# Minibinder substitutions against an RloB domain-containing protein

The binder covered a surface of strands, flanking helices and loops on an RloB domain-containing protein from Puniceicoccales. Charged side chains, many of them basic, surrounded a few hydrophobic ones there. All structures and effects described here came from computation, and none was measured in an experiment.

Target sequence: MSRSNPFNQKTRQIQHTTLIVVEGDTELALVKYLRALCGRNCGTRVSPENAHGGSGDVVLEMAIKLGKDFDARACIYDMDRAPKLKKHIRKAKQLGIHEIKSTPCIEALLLEILGEKVPASTDDCKRAMQRILGEDSLTEIPTFEKYFPKELIERRKSEVPQLDVLMGLINRNSKK

Starting binder sequence: DHRAFFRALIRQFRRLRRDYRALRRALRNGNYEGYEGMDEGDMEDEKDMYELQLRANRRAIREYLAAQ

The predicted pose of the binder on its target:
Amino acid sequence: MSRSNPFNQKTRQIQHTTLIVVEGDTELALVKYLRALCGRNCGTRVSPENAHGGSGDVVLEMAIKLGKDFDARACIYDMDRAPKLKKHIRKAKQLGIHEIKSTPCIEALLLEILGEKVPASTDDCKRAMQRILGEDSLTEIPTFEKYFPKELIERRKSEVPQLDVLMGLINRNSKK
Amino acid sequence: DHRAFFRALIRQFRRLRRDYRALRRALRNGNYEGYEGMDEGDMEDEKDMYELQLRANRRAIREYLAAQ
């Protein structure tokens, strides 16, 4: 191919892509928020894929089936609805799919980031998070920005293992 | 089990296509309402990512149908 026109440049081309399959709207908004915090030079383009409340098996199956077209792939799912099918679990490990597990649920991870007590049950985690949010809902970036400001995220990432893993997937360049 | 995953793929394809078409209209018309904090380059990057996601979803749907 020998087109010699230096000004006939294509629009920006994606160099590295990462699929992150998430269980629901809260996780989707979290991933989009963390992506926005990373800014421009993250070394990968993160595509969040929402499983719309599917169980961990649906989340893993989406990563397995959709991930062929991506350079890296990860899942975020709640342990109270963890994957149960051995074929999905085994295949995810074979493919090197990164798994971000929230025990028992995403609200527990969020409470941990906030430095709050993390109850053992899903219902108590949801109630504790609801008490903090009042009438707000963590389904949009501005709500995440309000309760999880950048400074908190940066301070807490080294202390919250699942957050550290997730941010490392989103900011590929953070590893030097 | 299979039917639940297939329905998830269909729902996701429809959502992706809707969002993709909306983004394309925004870029064409210069109307960035709903895309605050993104410059035109960011929106072009997002468009490219939607195209990749749509391709992946369509392929997975076709593979599911072929296995039936």

Helix 1 of the 68-residue binder lay against the target from E49 to L66. Helix 2 ran from the target's arginines R35, R40 and R45, across a strand, to the loop carrying K68, D69 and F70. Each variant was built on and compared with the working design, the highest-ranked sequence at that point. Substitutions always refer to the binder.

## 1. F5Y/D39L

F5Y/D39L was predicted to impair binding and was not kept. In helix 1, F5 had rested against target E61, M62 and K65, while the loop residue D39 had formed a salt bridge with target R40. The binder adopted a different pose in which neither new residue held a consistent contact. Either the added hydroxyl or the lost charge could have been responsible.

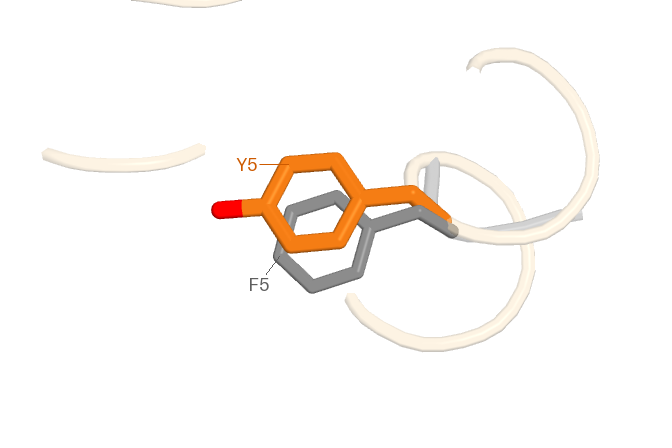
F5Y with the old binder laid onto the new pose, the old side chain in gray and the new in orange; target residues, blue in other close-ups, are too distant to be drawn. Only one of the repeated predictions is pictured each time, with dashes for its possible hydrogen bonds; some don't hold up in repeat predictions, and the text doesn't count them.

## 2. R15Y

R15Y ranked higher and became the working design. The helix 1 arginine had both touched and hydrogen-bonded to target H52. Tyrosine kept only the packing, which suggested that an aromatic ring suited this histidine well enough to outweigh the lost bond.

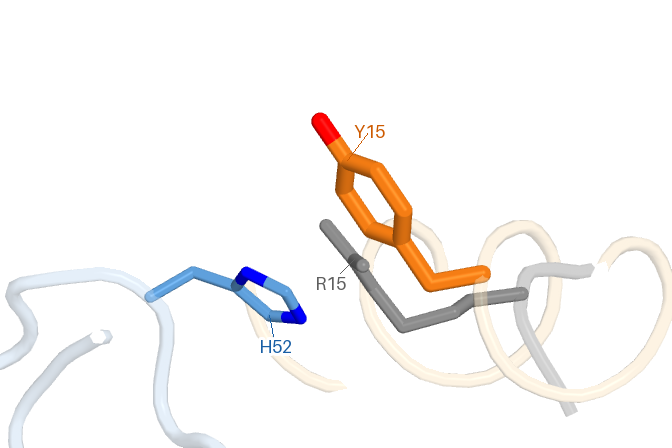
R15Y beside target H52.

## 3. D48E/L52H

D48E/L52H was a far better predicted binder, and both helix 2 substitutions were carried forward. D48 had only grazed target R45, whereas the longer glutamate reached it to form a salt bridge. Histidine at binder position 52 preserved the leucine's packing against target T17 and F70 and added a hydrogen bond to the backbone of target D69. Binder E46 also gained a salt bridge to target R40, while binder D42 lost one. The improvement could not be assigned to either substitution alone.

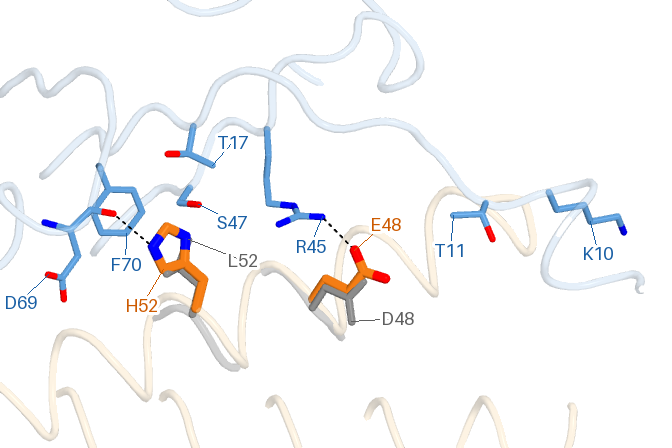
D48E/L52H with target T17, R45, D69 and F70 among the surrounding residues.

## 4. D45A/Q53M

D45A/Q53M ranked lower and was discarded. Alanine gave up the salt bridges from binder D45 to target R40 and R45. In helix 2, Q53 had lain against target S47 and hydrogen-bonded to target E49 and the P48 backbone. Methionine touched S47 and E49 but made none of those bonds, so the loss of polar pairing at either position may explain the decline.

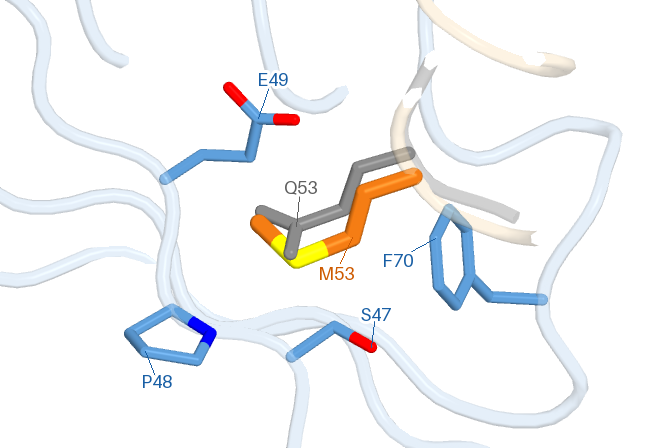
Q53M near target S47, P48, E49 and F70.

## 5. D45K/Q53K

D45K/Q53K was predicted to impair binding severely, so the working design stayed as it was. Binder K53 looked well placed, with hydrogen bonds to target S47 and the P48 backbone and a salt bridge to target E49. Binder K45, however, lay against target R45 where an acid had paired with it, and the pose shifted. Charge repulsion was a plausible cause, although neither lysine was tested alone.

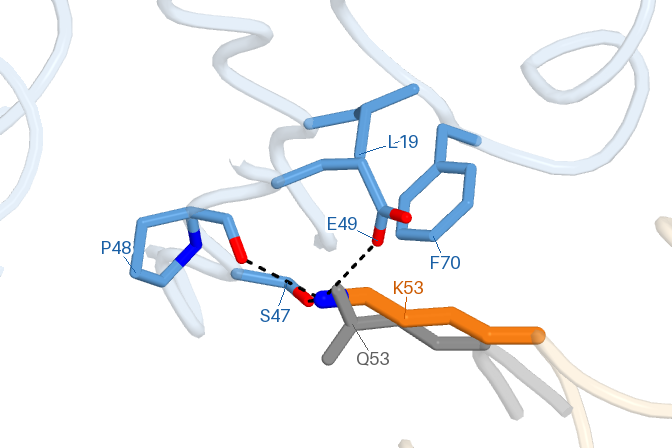
Q53K with target L19, S47, P48, E49 and F70.

## 6. E46S/R59Y

E46S/R59Y ranked far lower and was dropped. Serine lost the salt bridges from binder E46 to target R35 and R40. Further along helix 2, R59 had formed a salt bridge with target D69 and a hydrogen bond to the target K65 backbone, but tyrosine found no lasting partner. The pose shifted, possibly because the helix had lost attachments at two distant points.

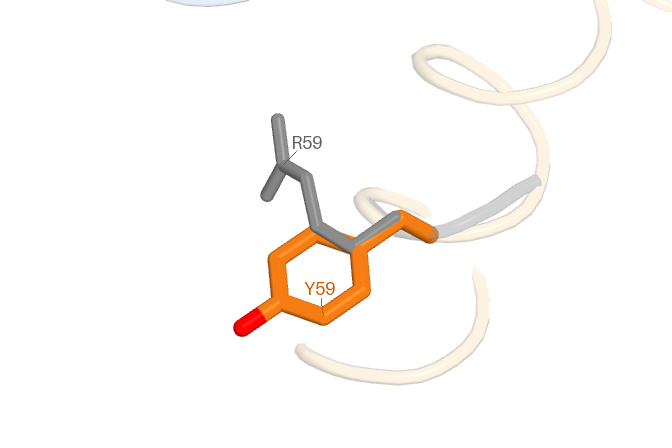
R59Y with the old binder laid onto the new pose and no target residue near enough to be drawn.

## 7. D45N/E48R

D45N/E48R left predicted binding about the same and was not adopted. Both binder acids had formed salt bridges with target R45, and their replacements only brushed it. New contacts elsewhere, including a salt bridge from binder D39 to target R40, may have compensated. Pairing with R45 thus appeared dispensable, making D45A a less convincing explanation for variant 4.

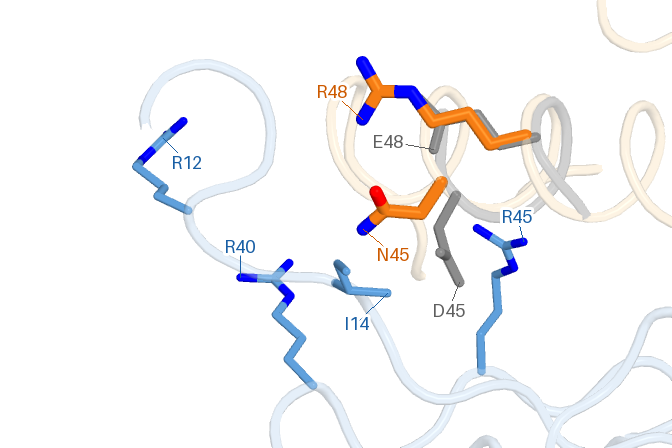
D45N/E48R near target R12, I14, R40 and R45.

## 8. D39Y/D42L

D39Y/D42L was a much poorer predicted binder and was set aside. In the working design, D39 in the loop and D42 in helix 2 had both formed salt bridges with target R12, and D42 had also touched target R40. The variant could not be placed reliably on the target, so its contacts were unknown. Bulky, uncharged side chains probably suited this basic patch poorly.

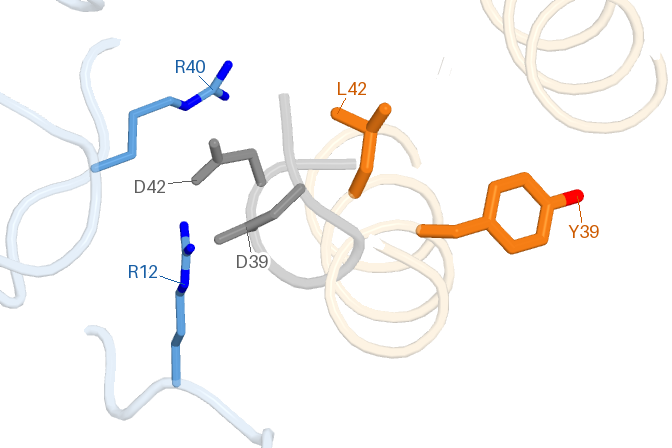
D39Y/D42L laid onto the earlier design's pose, with target R12 and R40.

## 9. R11D/Q12S

R11D/Q12S was predicted to improve binding and became the new working design. In helix 1, R11 had only skimmed target A51 and H52, whereas aspartate settled against that histidine. Serine kept the hydrogen bond from binder position 12 to target E49 but lost the one to target H52. Shorter side chains may have fitted this loop more easily.

Contacts also changed further away. Binder D39 and D42 paired with target R40 in place of binder E46, and binder H52 gained a hydrogen bond to target R45 as binder D45 lost its salt bridge there.

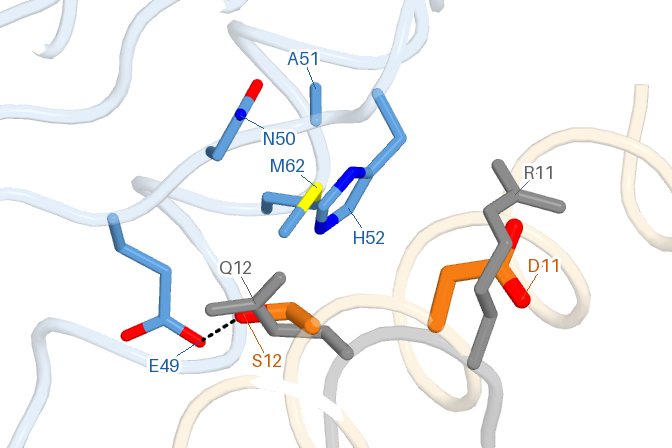
R11D/Q12S with target E49, N50, A51, H52 and M62.

## 10. G41A

G41A ranked level with the working design, which was retained. This helix 2 glycine had no regular partner, and alanine came only into faint contact with target R12. The hydrogen bond from binder H52 to target R45 disappeared at no evident cost.

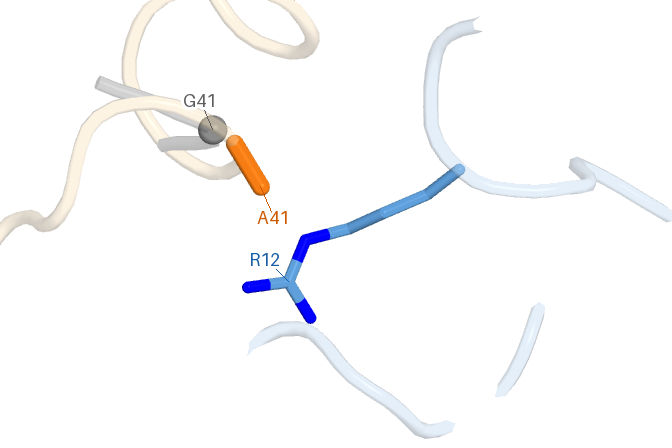
G41A near target R12.

## 11. G41A/M49I

G41A/M49I made no appreciable difference to predicted binding and was not kept. Alanine again lay at the margin, this time near target R40. Isoleucine in helix 2 covered target R45 and S47 as methionine had, suggesting that either hydrophobic shape would serve.

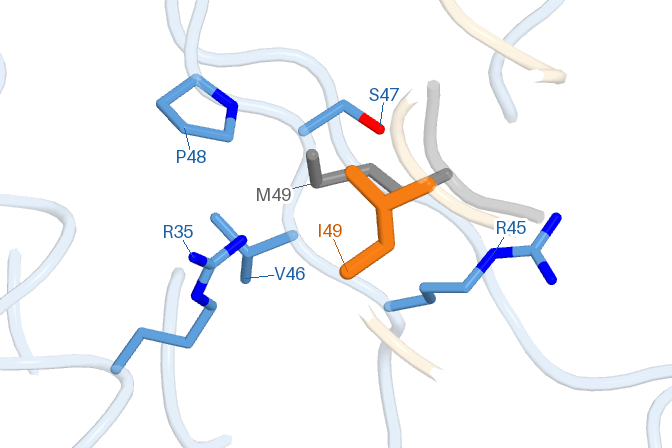
M49I with target R35, R45, V46, S47 and P48.

## 12. D11K

With D11K the ranking was essentially unchanged, and aspartate stayed. Lysine lay against target H52 just as aspartate had. Since reversing the charge mattered so little, the gain in variant 9 probably did not depend on an acid at this position.

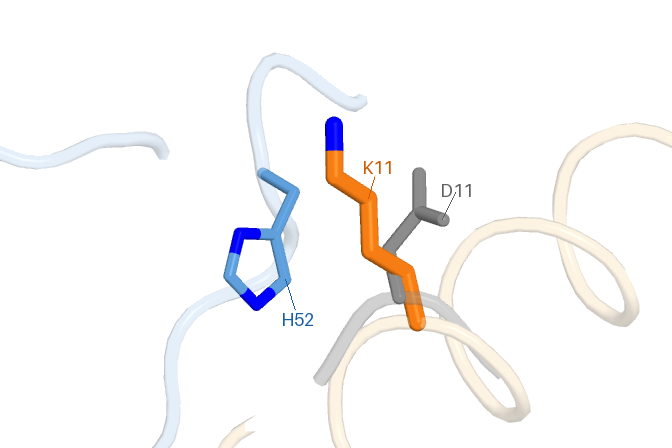
D11K beside target H52.

## 13. M49I/A60V

M49I/A60V was neither a better nor a poorer predicted binder and was not adopted. Isoleucine again preserved the contacts with target R45 and S47. Late in helix 2, valine reached target K65 and L66, which alanine had scarcely met. The salt bridge from binder E63 to target K68 was lost, perhaps offsetting the extra packing.

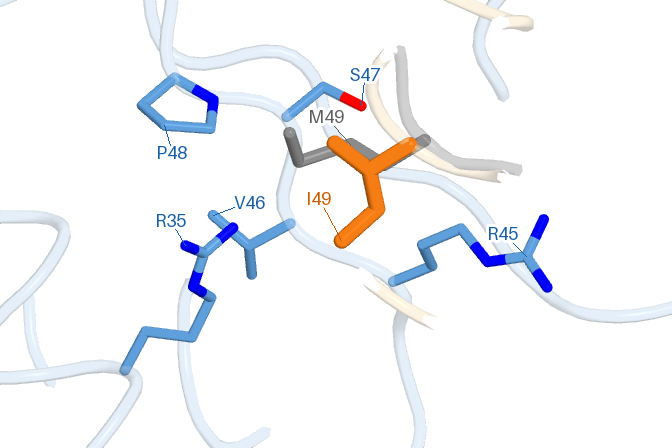
M49I alongside the target's R45 to P48 strand and R35.

## 14. D11K/G41A

D11K/G41A ranked about the same, like each substitution alone, and was not carried forward. Lysine stayed against target H52, and alanine grazed target K10. Target R40 exchanged binder D39 and D42 for binder E46, suggesting that neighboring acids could stand in for one another.

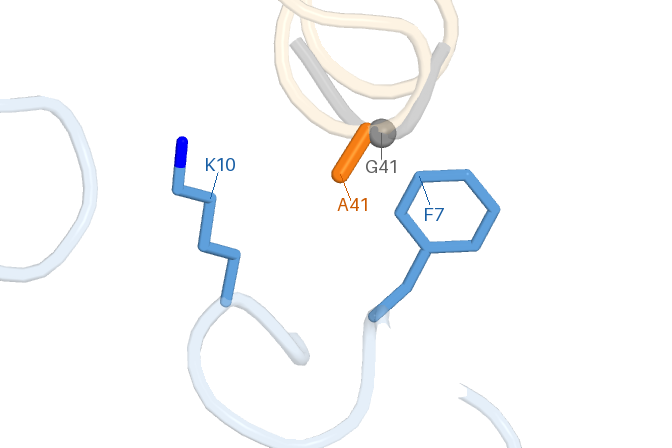
G41A near target F7 and K10.

## 15. D45E

Predicted binding held steady with D45E, and the working design was unchanged. Binder D45 by now made only marginal contact with target R45. The longer glutamate lay against that arginine and hydrogen-bonded to target Q15, but these additions brought no clear benefit.

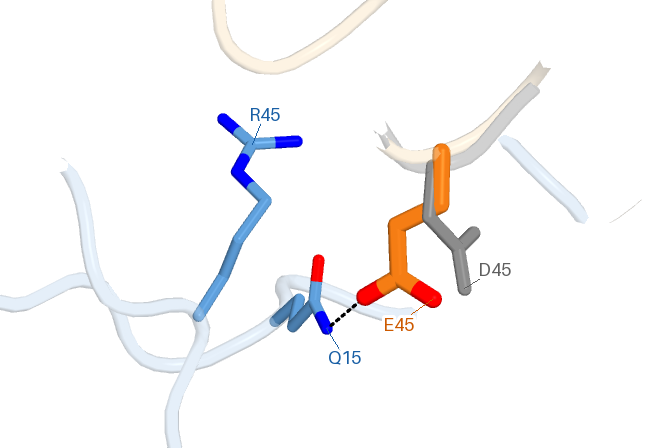
D45E with target Q15 and R45.

## 16. D45E/A60V

D45E/A60V also ranked alongside the working design and was not kept. Glutamate again bonded to target Q15, and valine filled in against target K65 and L66. Binder E63 lost its salt bridge to target K68, as in the earlier variant containing A60V, hinting at a trade between these contacts.

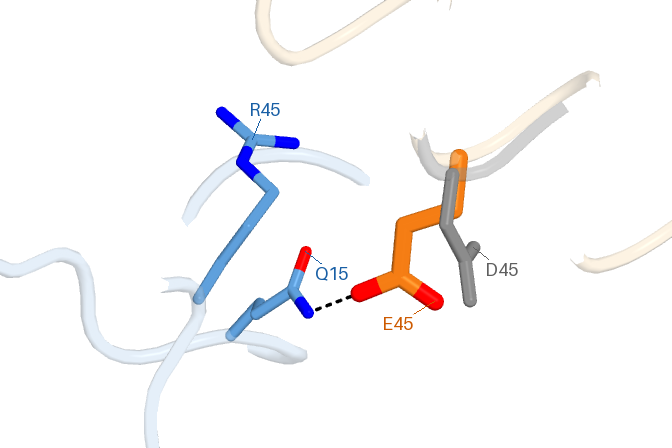
D45E from the double substitution, with target Q15 and R45.

## 17. M49I/N57S

M49I/N57S had little effect on predicted binding and was not adopted. Isoleucine behaved as before. In helix 2, N57 had hydrogen-bonded to target E49 and touched target L66, and the shorter serine hardly reached either. Those contacts seemed expendable, perhaps because binder S12 and Q53 still engaged E49.

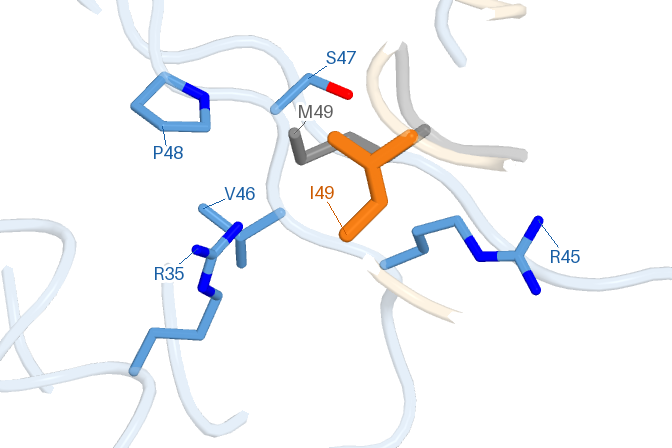
M49I with target R45, S47 and neighboring residues.

## 18. F5K

F5K was a poorer predicted binder and was discarded. Lysine kept contact with target E61 but left M62 and K65, lying instead against target V58 and H88 and close to the like-charged K87. Lost hydrophobic packing and charge repulsion could both have contributed.

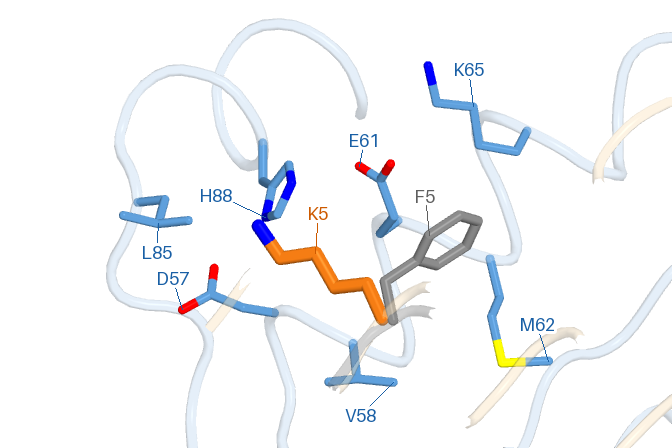
F5K among target V58, E61, M62, K65, H88 and their neighbors.

## Final design and what the target favored

The best design came from variant 9 and carried R11D/Q12S/R15Y/D48E/L52H. It ranked far higher than the starting binder, and its interface was predicted with confidence.

Final binder sequence: DHRAFFRALIDSFRYLRRDYRALRRALRNGNYEGYEGMDEGDMEDEKEMYEHQLRANRRAIREYLAAQ

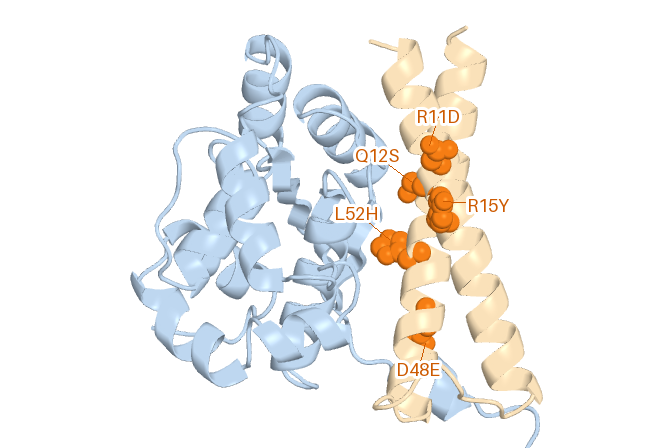
The final complex, with the target in pale blue, the binder in pale orange and side chains that differ from the start as orange spheres.

On helix 1, the predictions favored phenylalanine at position 5 against target M62 and its neighbors, and tyrosine at 15 against target H52. A small hydrogen-bonding residue at 12, facing target E49, was favored as part of a pair. Binder L9 covered target L66 but was never varied.

On helix 2, the largest gain came with glutamate at 48 and histidine at 52 together, although the salt bridge from 48 later appeared dispensable. The predictions also favored keeping Q53 for the target's strand, R59 for target D69, and acids at 39, 42 and 46 for the target's arginines, though all this evidence came from double substitutions. Positions 11, 41, 49, 57 and 60 tolerated the later alternatives, and 45 accepted asparagine or glutamate.

The changes to avoid, according to the predictions, were lysine at 5, paired lysines at 45 and 53, uncharged bulk at 39 and 42, and the combined removal of polar contacts at 45 and 53 or at 46 and 59. Extra contacts at the edge of the interface did not by themselves improve predicted binding.